Designing a minibinder against a DUF982 protein from Pseudaminobacter soli

This site asks a binder to cover a nonpolar stretch of helical surface while also accommodating the charged and polar side chains around it. The target is a DUF982 domain-containing protein from Pseudaminobacter soli, possibly a single domain of it, and the binder is a helical miniprotein of 65 residues. All structures here are computed, and every gain, loss or lack of change is an estimate rather than a measurement.

Target sequence: MVSSFFDRPVVVQLGRIDRDRVVVGVREAAQFLLYDWPQDSPARQAAMRACLAAIKGEVSTSAARDAFVAAAREARIYLGE

Starting design: MSELEELEESIINVFYFLLRLAIRISEEPAGGEDEKAARILEILDDKIRATERIIEIIRRLEREQ

Here is the predicted structure of the unmutated complex.
Amino acid sequence: MVSSFFDRPVVVQLGRIDRDRVVVGVREAAQFLLYDWPQDSPARQAAMRACLAAIKGEVSTSAARDAFVAAAREARIYLGE
Amino acid sequence: MSELEELEESIINVFYFLLRLAIRISEEPAGGEDEKAARILEILDDKIRATERIIEIIRRLEREQ
């Protein structure tokens, strides 16, 4: 509600080409989880719920960021911040 | 692929579809229909929770095979 931007961006791999995507907020994270995720997992599902909860103001954007990073690490697409 | 695995995949697709709708409704600017949007979102939350429970049941059945 107040802000959907992360305190720090999250850099993830897009596809098999060494291309990076810089994810700067909850909306961008949700779209990446929906449309560009390599394979489904419980961590992907948890990150999506955290993004929705953050958009609704029920959890912090930091909580959504942490869930997104955890999912990205599990999917082995996390590159840094 | 077993019938349970195919069912699980189908229900996971429904889960993400419902989440997409819920996120879109949550992000739209208020146009004077905020109370209706909130009602729809509550219904979508209930359906999302139901699909999660179905997925869990299917996964338990798969382990018991």

At the start, the binder's first helix lays Y16, L19, A22 and I23 across a patch formed by target L34, M48, L52 and I55. Binder E27, D45 and E52 form salt bridges with target R27, K56 and R49, respectively. Each trial mutates the best design so far and is compared with it. Mutations always refer to the binder.

Trial 1 makes L19F, and the design is predicted to bind far more tightly. In the first helix, the leucine packs against target M48 and L52, whereas the phenylalanine keeps M48 and reaches A30 and L34. Binder F15 also gains contact with target M48, though binder Y16 loses its hold on target Q45. The larger ring probably fills the nonpolar patch better. L19F is carried forward.

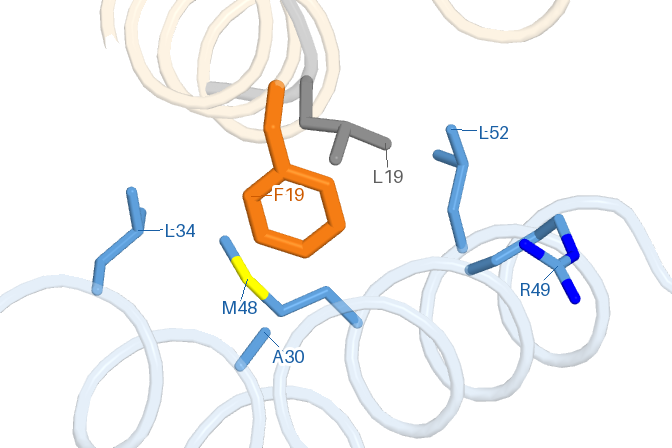
Binder L19F near target A30, L34, M48, R49 and L52, with the old side chain in gray, the new one in orange and target residues in blue. Throughout, dashed lines are the polar contacts of just the one model drawn; the description keeps to bonds found in a majority of the models.

With S26L in trial 2, the design is predicted to bind far more weakly. The serine, late in the first helix, hydrogen-bonds to target R27, with a backbone hydrogen bond as well. Leucine gives these up to pack against target I55, apparently a poor exchange. Serine stays.

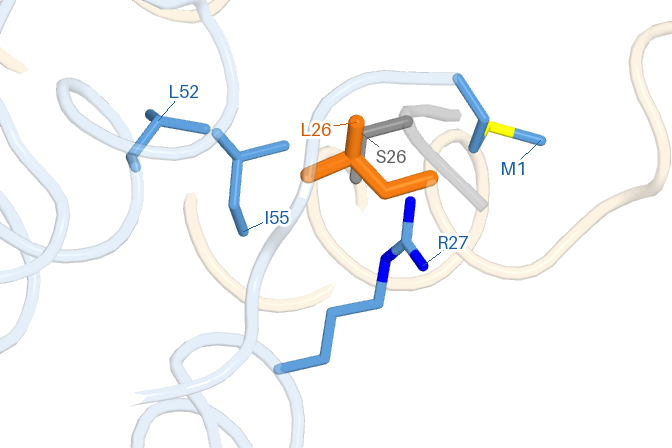
Binder S26L beside target R27, L52 and I55.

Trial 3, I55M, yields a design predicted to bind more tightly. This position in the second helix only grazes target Q45 as isoleucine but packs against it as methionine, whose long, flexible chain may reach more easily. The mutation is kept, although binder E52 stops packing against target R49.

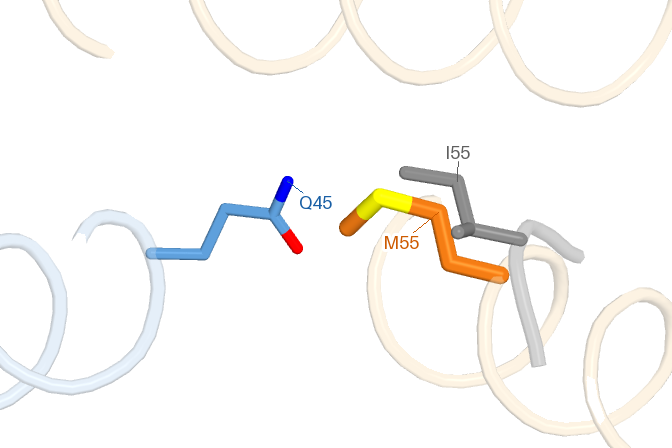
Binder I55M next to target Q45.

Trial 4 makes S26L with M55 now present, and predicted binding is far weaker. Hydrogen bonding to target R27 again gives way to contact with target I55, and the mutation is dropped.

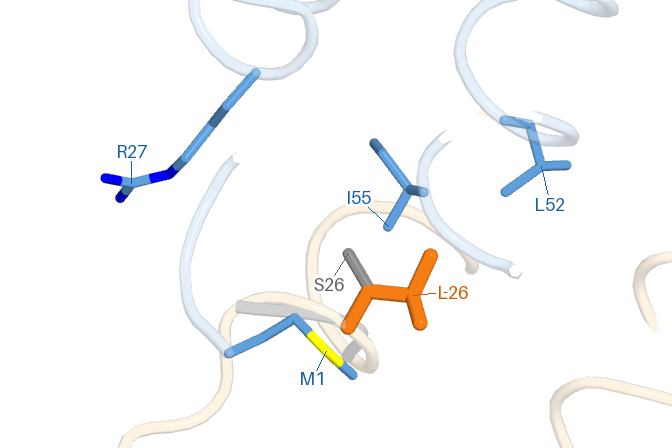
Binder S26L with target R27, L52 and I55 nearby.

The M55L design of trial 5 is predicted to bind more weakly. Like the original isoleucine, leucine makes only marginal contact with target Q45, which supports the idea that reach matters here. New packing between binder D45 and target K56 does not compensate, so methionine remains.

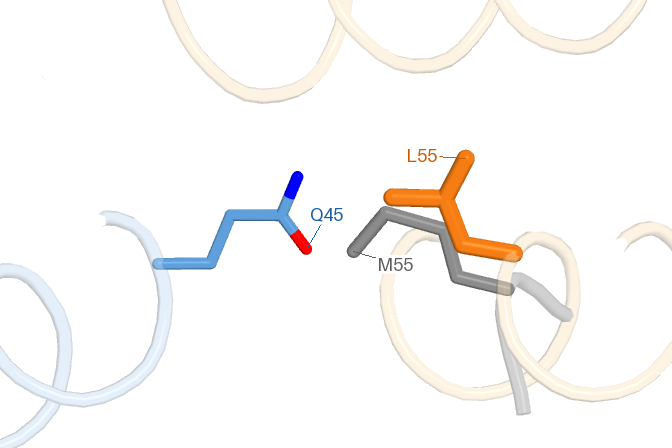
Binder M55L alongside target Q45.

In trial 6, I48L leads to weaker predicted binding. Either side chain at this second-helix position just brushes target R49 and L52, so its own contacts explain little. Elsewhere, binder R59 loses a hydrogen bond to target Q45, while binder F15 and E52 gain packing on target R49. The cost may be indirect, and isoleucine is retained.

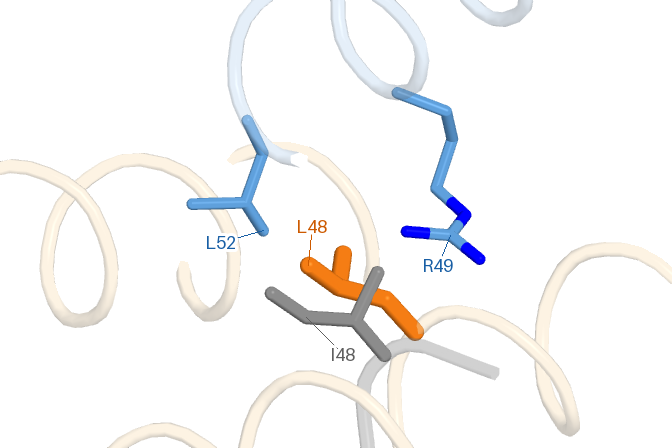
Binder I48L near target R49 and L52.

R49E, in trial 7, gives a design predicted to bind far more weakly. The binder's arginine, in the second helix, lies close to the positive charges of target R49 and K56, so an acid might seem a natural fit. However, the arginine also packs against target R49 and forms a salt bridge with target E58. Glutamate loses both and scarcely meets the target, which probably outweighs any relief from repulsion. Arginine stays.

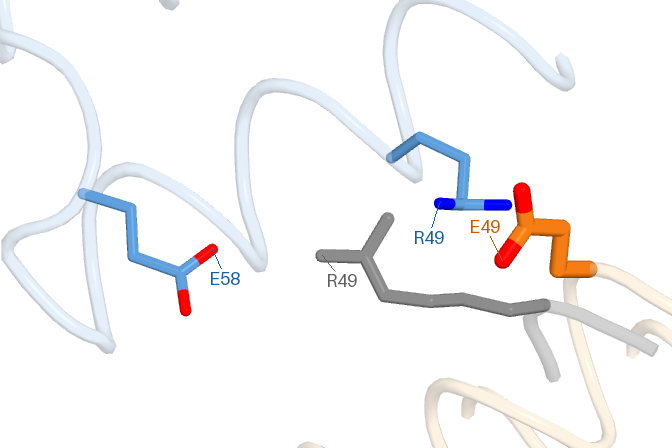
Binder R49E with target R49 and E58.

Trial 8 combines R20E/I23L/S26L, all in the first helix, and is predicted to bind far more weakly. Position 20 keeps its contact with target L34 and replaces packing on target Y35 with a hydrogen bond. Position 23 extends from target A30 to Q31 and L34, while position 26 loses its bonds to target R27. S26L is costly enough alone to account for the result, so little can be said of the other mutations. None is kept.

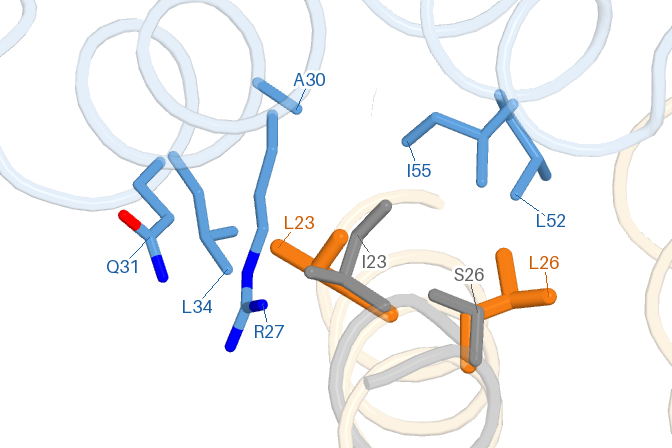
Binder I23L and S26L among target R27, A30, Q31, L34, L52 and I55.

For I12S/F19I/M55L in trial 9, predicted binding is about the same. In the first helix, position 12 trades packing on target D40 for a hydrogen bond to target Q45. Isoleucine at 19 holds target M48 and L52 but not A30 or L34, and leucine at 55 falls short of Q45. Binder S26 loses its bonds to target R27, while binder Y16, I23 and R59 gain packing. Gains and losses may cancel, but they cannot be assigned to single mutations. The best design so far is unchanged.

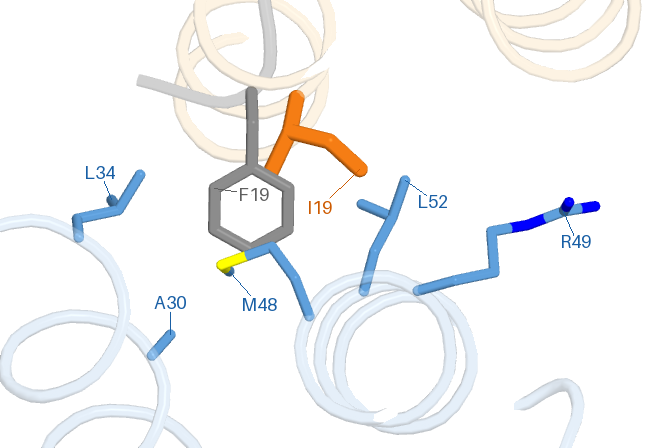
Binder F19I against target A30, L34, M48, R49 and L52.

Trial 10 introduces F15L/R20E/G31K, and the result is predicted to bind more tightly. Leucine at 15, in the first helix, keeps target Q45 but releases M48, which binder I23 now contacts. Glutamate at 20 packs on target L34 and Y35 as arginine does, and adds a hydrogen bond to Y35. Position 31, in the loop, has no lasting target contact before or after. Binder F19 shifts from target A30 toward R49. The added hydrogen bond is a plausible contributor, but no mutation is isolated. All three are carried forward.

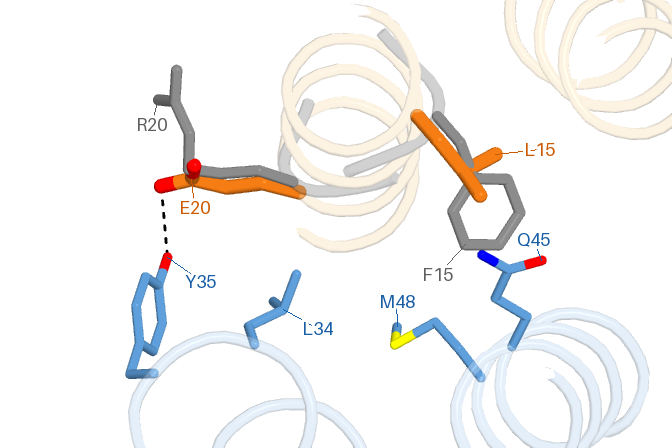
Binder R20E and F15L with target L34, Y35, Q45 and M48.

With I25V/S26L/K47A, the trial 11 design is predicted to bind more weakly. Positions 25 and 47, one in each helix, make no stable contact with the target. Leucine at 26 packs on target I55 and K56 at the expense of the R27 hydrogen bonds, and binder E42 loses its salt bridge to target K56. S26L is the likeliest cause, and the set is discarded.

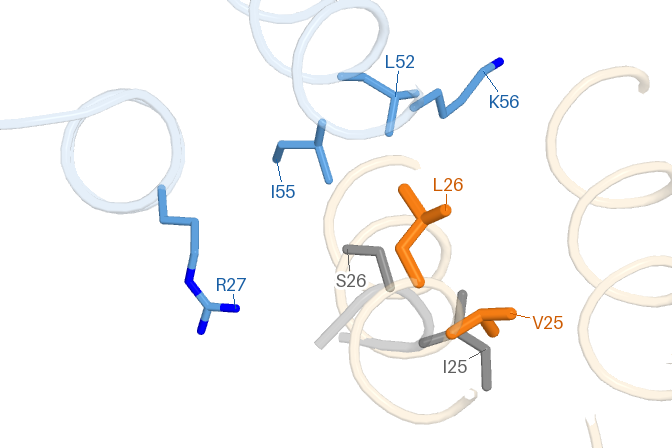
Binder S26L and I25V near target R27, L52, I55 and K56.

Trial 12 tests I23L alone: the design is predicted to bind far more weakly. Isoleucine packs on target A30 and M48, while leucine keeps A30 but moves from M48 to L52. Binder Y16 also loses M48, and the salt bridge from binder E42 to target K56 disappears. Since these side chains are isomers, shape probably matters more here than hydrophobicity. Isoleucine stays.

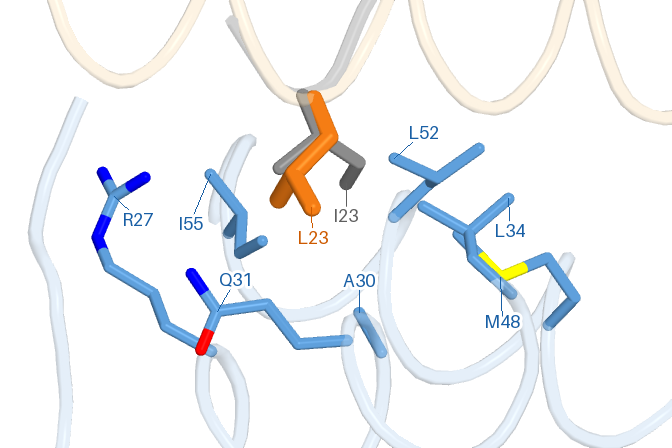
Binder I23L surrounded by target R27, A30, Q31, L34, M48, L52 and I55.

S26L by itself, in trial 13, makes predicted binding weaker. The contact changes match those of trial 11, including the exchange of target R27 for I55 and K56, which suggests that this mutation suffices to explain that result too. Serine is retained.

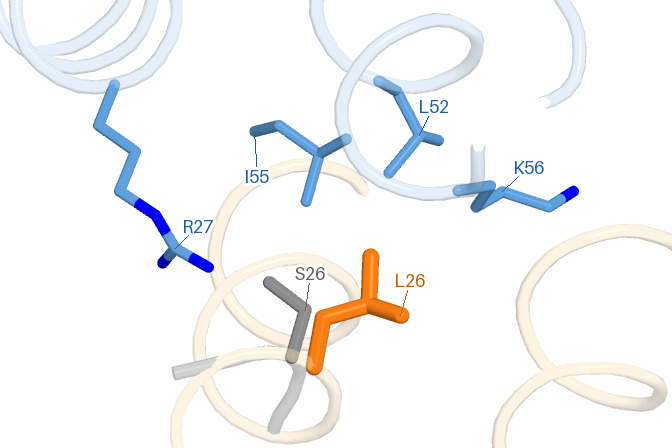
Binder S26L with target R27, L52, I55 and K56.

Trial 14, I11V/V14I/I23L, is predicted to bind more weakly. Positions 11 and 14 in the first helix do not consistently touch the target. Leucine at 23 contacts target A30, L34 and L52, but both it and binder Y16 lose target M48. Binder M55 gains packing on target Q45. The loss is consistent with I23L alone, though smaller, and the set is not adopted.

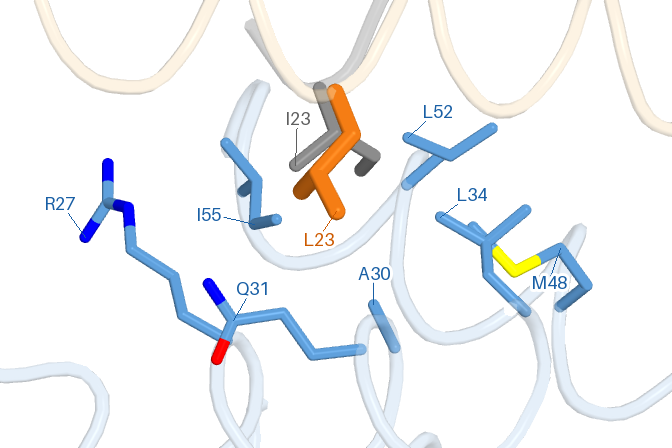
Binder I23L near target R27, A30, Q31, L34, M48, L52 and I55.

D34S in trial 15 leaves predicted binding essentially unchanged. Neither side chain at this position, early in the second helix, engages the target, which fits the neutral result. Aspartate stays.

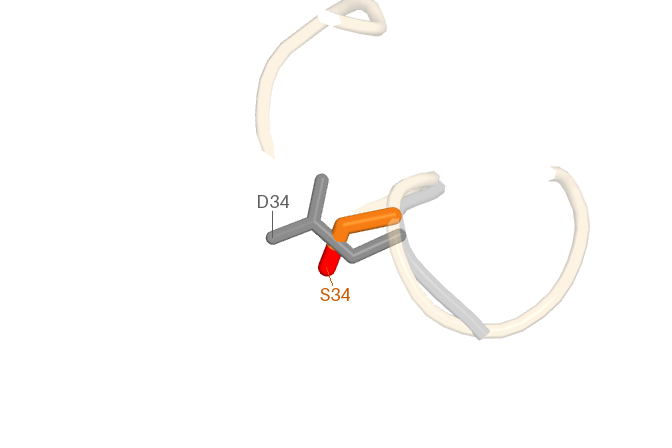
Binder D34S, with no target residue close enough to be drawn.

In trial 16, I23L/K36E/R49E produces a design predicted to bind more weakly. Leucine at 23 again swaps target M48 for L52, and glutamate at 49 loses the packing on target R49. Position 36, in the second helix, makes no steady contact. The salt bridges from binder E42 to target K56 and from binder D45 to target R49 are also lost. I23L and R49E are each unfavorable alone, but their shares here are unknown. The set is dropped.

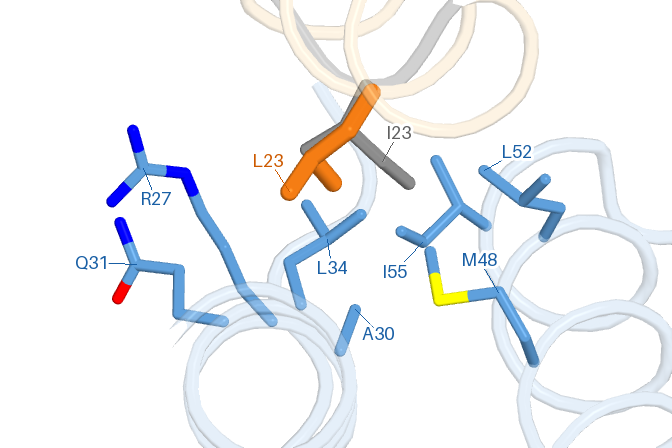
Binder I23L amid target R27, A30, Q31, L34, M48, L52 and I55.

The best design overall is that of trial 10, which carries F15L/L19F/R20E/G31K/I55M. It is predicted to bind far more tightly than the starting design, with a confidently modelled interface.

Final design: MSELEELEESIINVLYFLFELAIRISEEPAKGEDEKAARILEILDDKIRATERIMEIIRRLEREQ

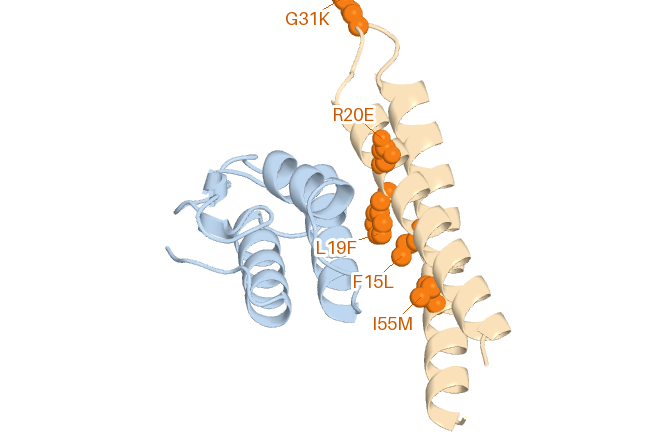
The final complex, with the target in pale blue, the binder in pale orange and side chains that differ from the start as orange spheres.

The predictions favor a first helix that covers target A30, L34, M48 and L52 with well-fitted nonpolar side chains: phenylalanine over leucine at binder position 19, and isoleucine over leucine at 23. Binder Y16 packs alongside them and hydrogen-bonds to target D40 and the backbone of Q45, though it is never varied. Toward the edges, the favored design is polar, with binder S26 and E27 engaging target R27, and binder E20, favored only as part of a set, bonding to target Y35.

On the second helix, binder E42, D45 and E52 pair with target K56 and R49, and binder R59 pairs with target D40. The predictions favor arginine at binder position 49 despite the nearby positive charges, isoleucine at 48, and methionine at 55, although its contact with target Q45 is not present in every model. They argue against trading the hydrogen bonds at 26 for leucine packing, treating leucine and isoleucine as interchangeable, and reversing a charge without checking what else that side chain holds.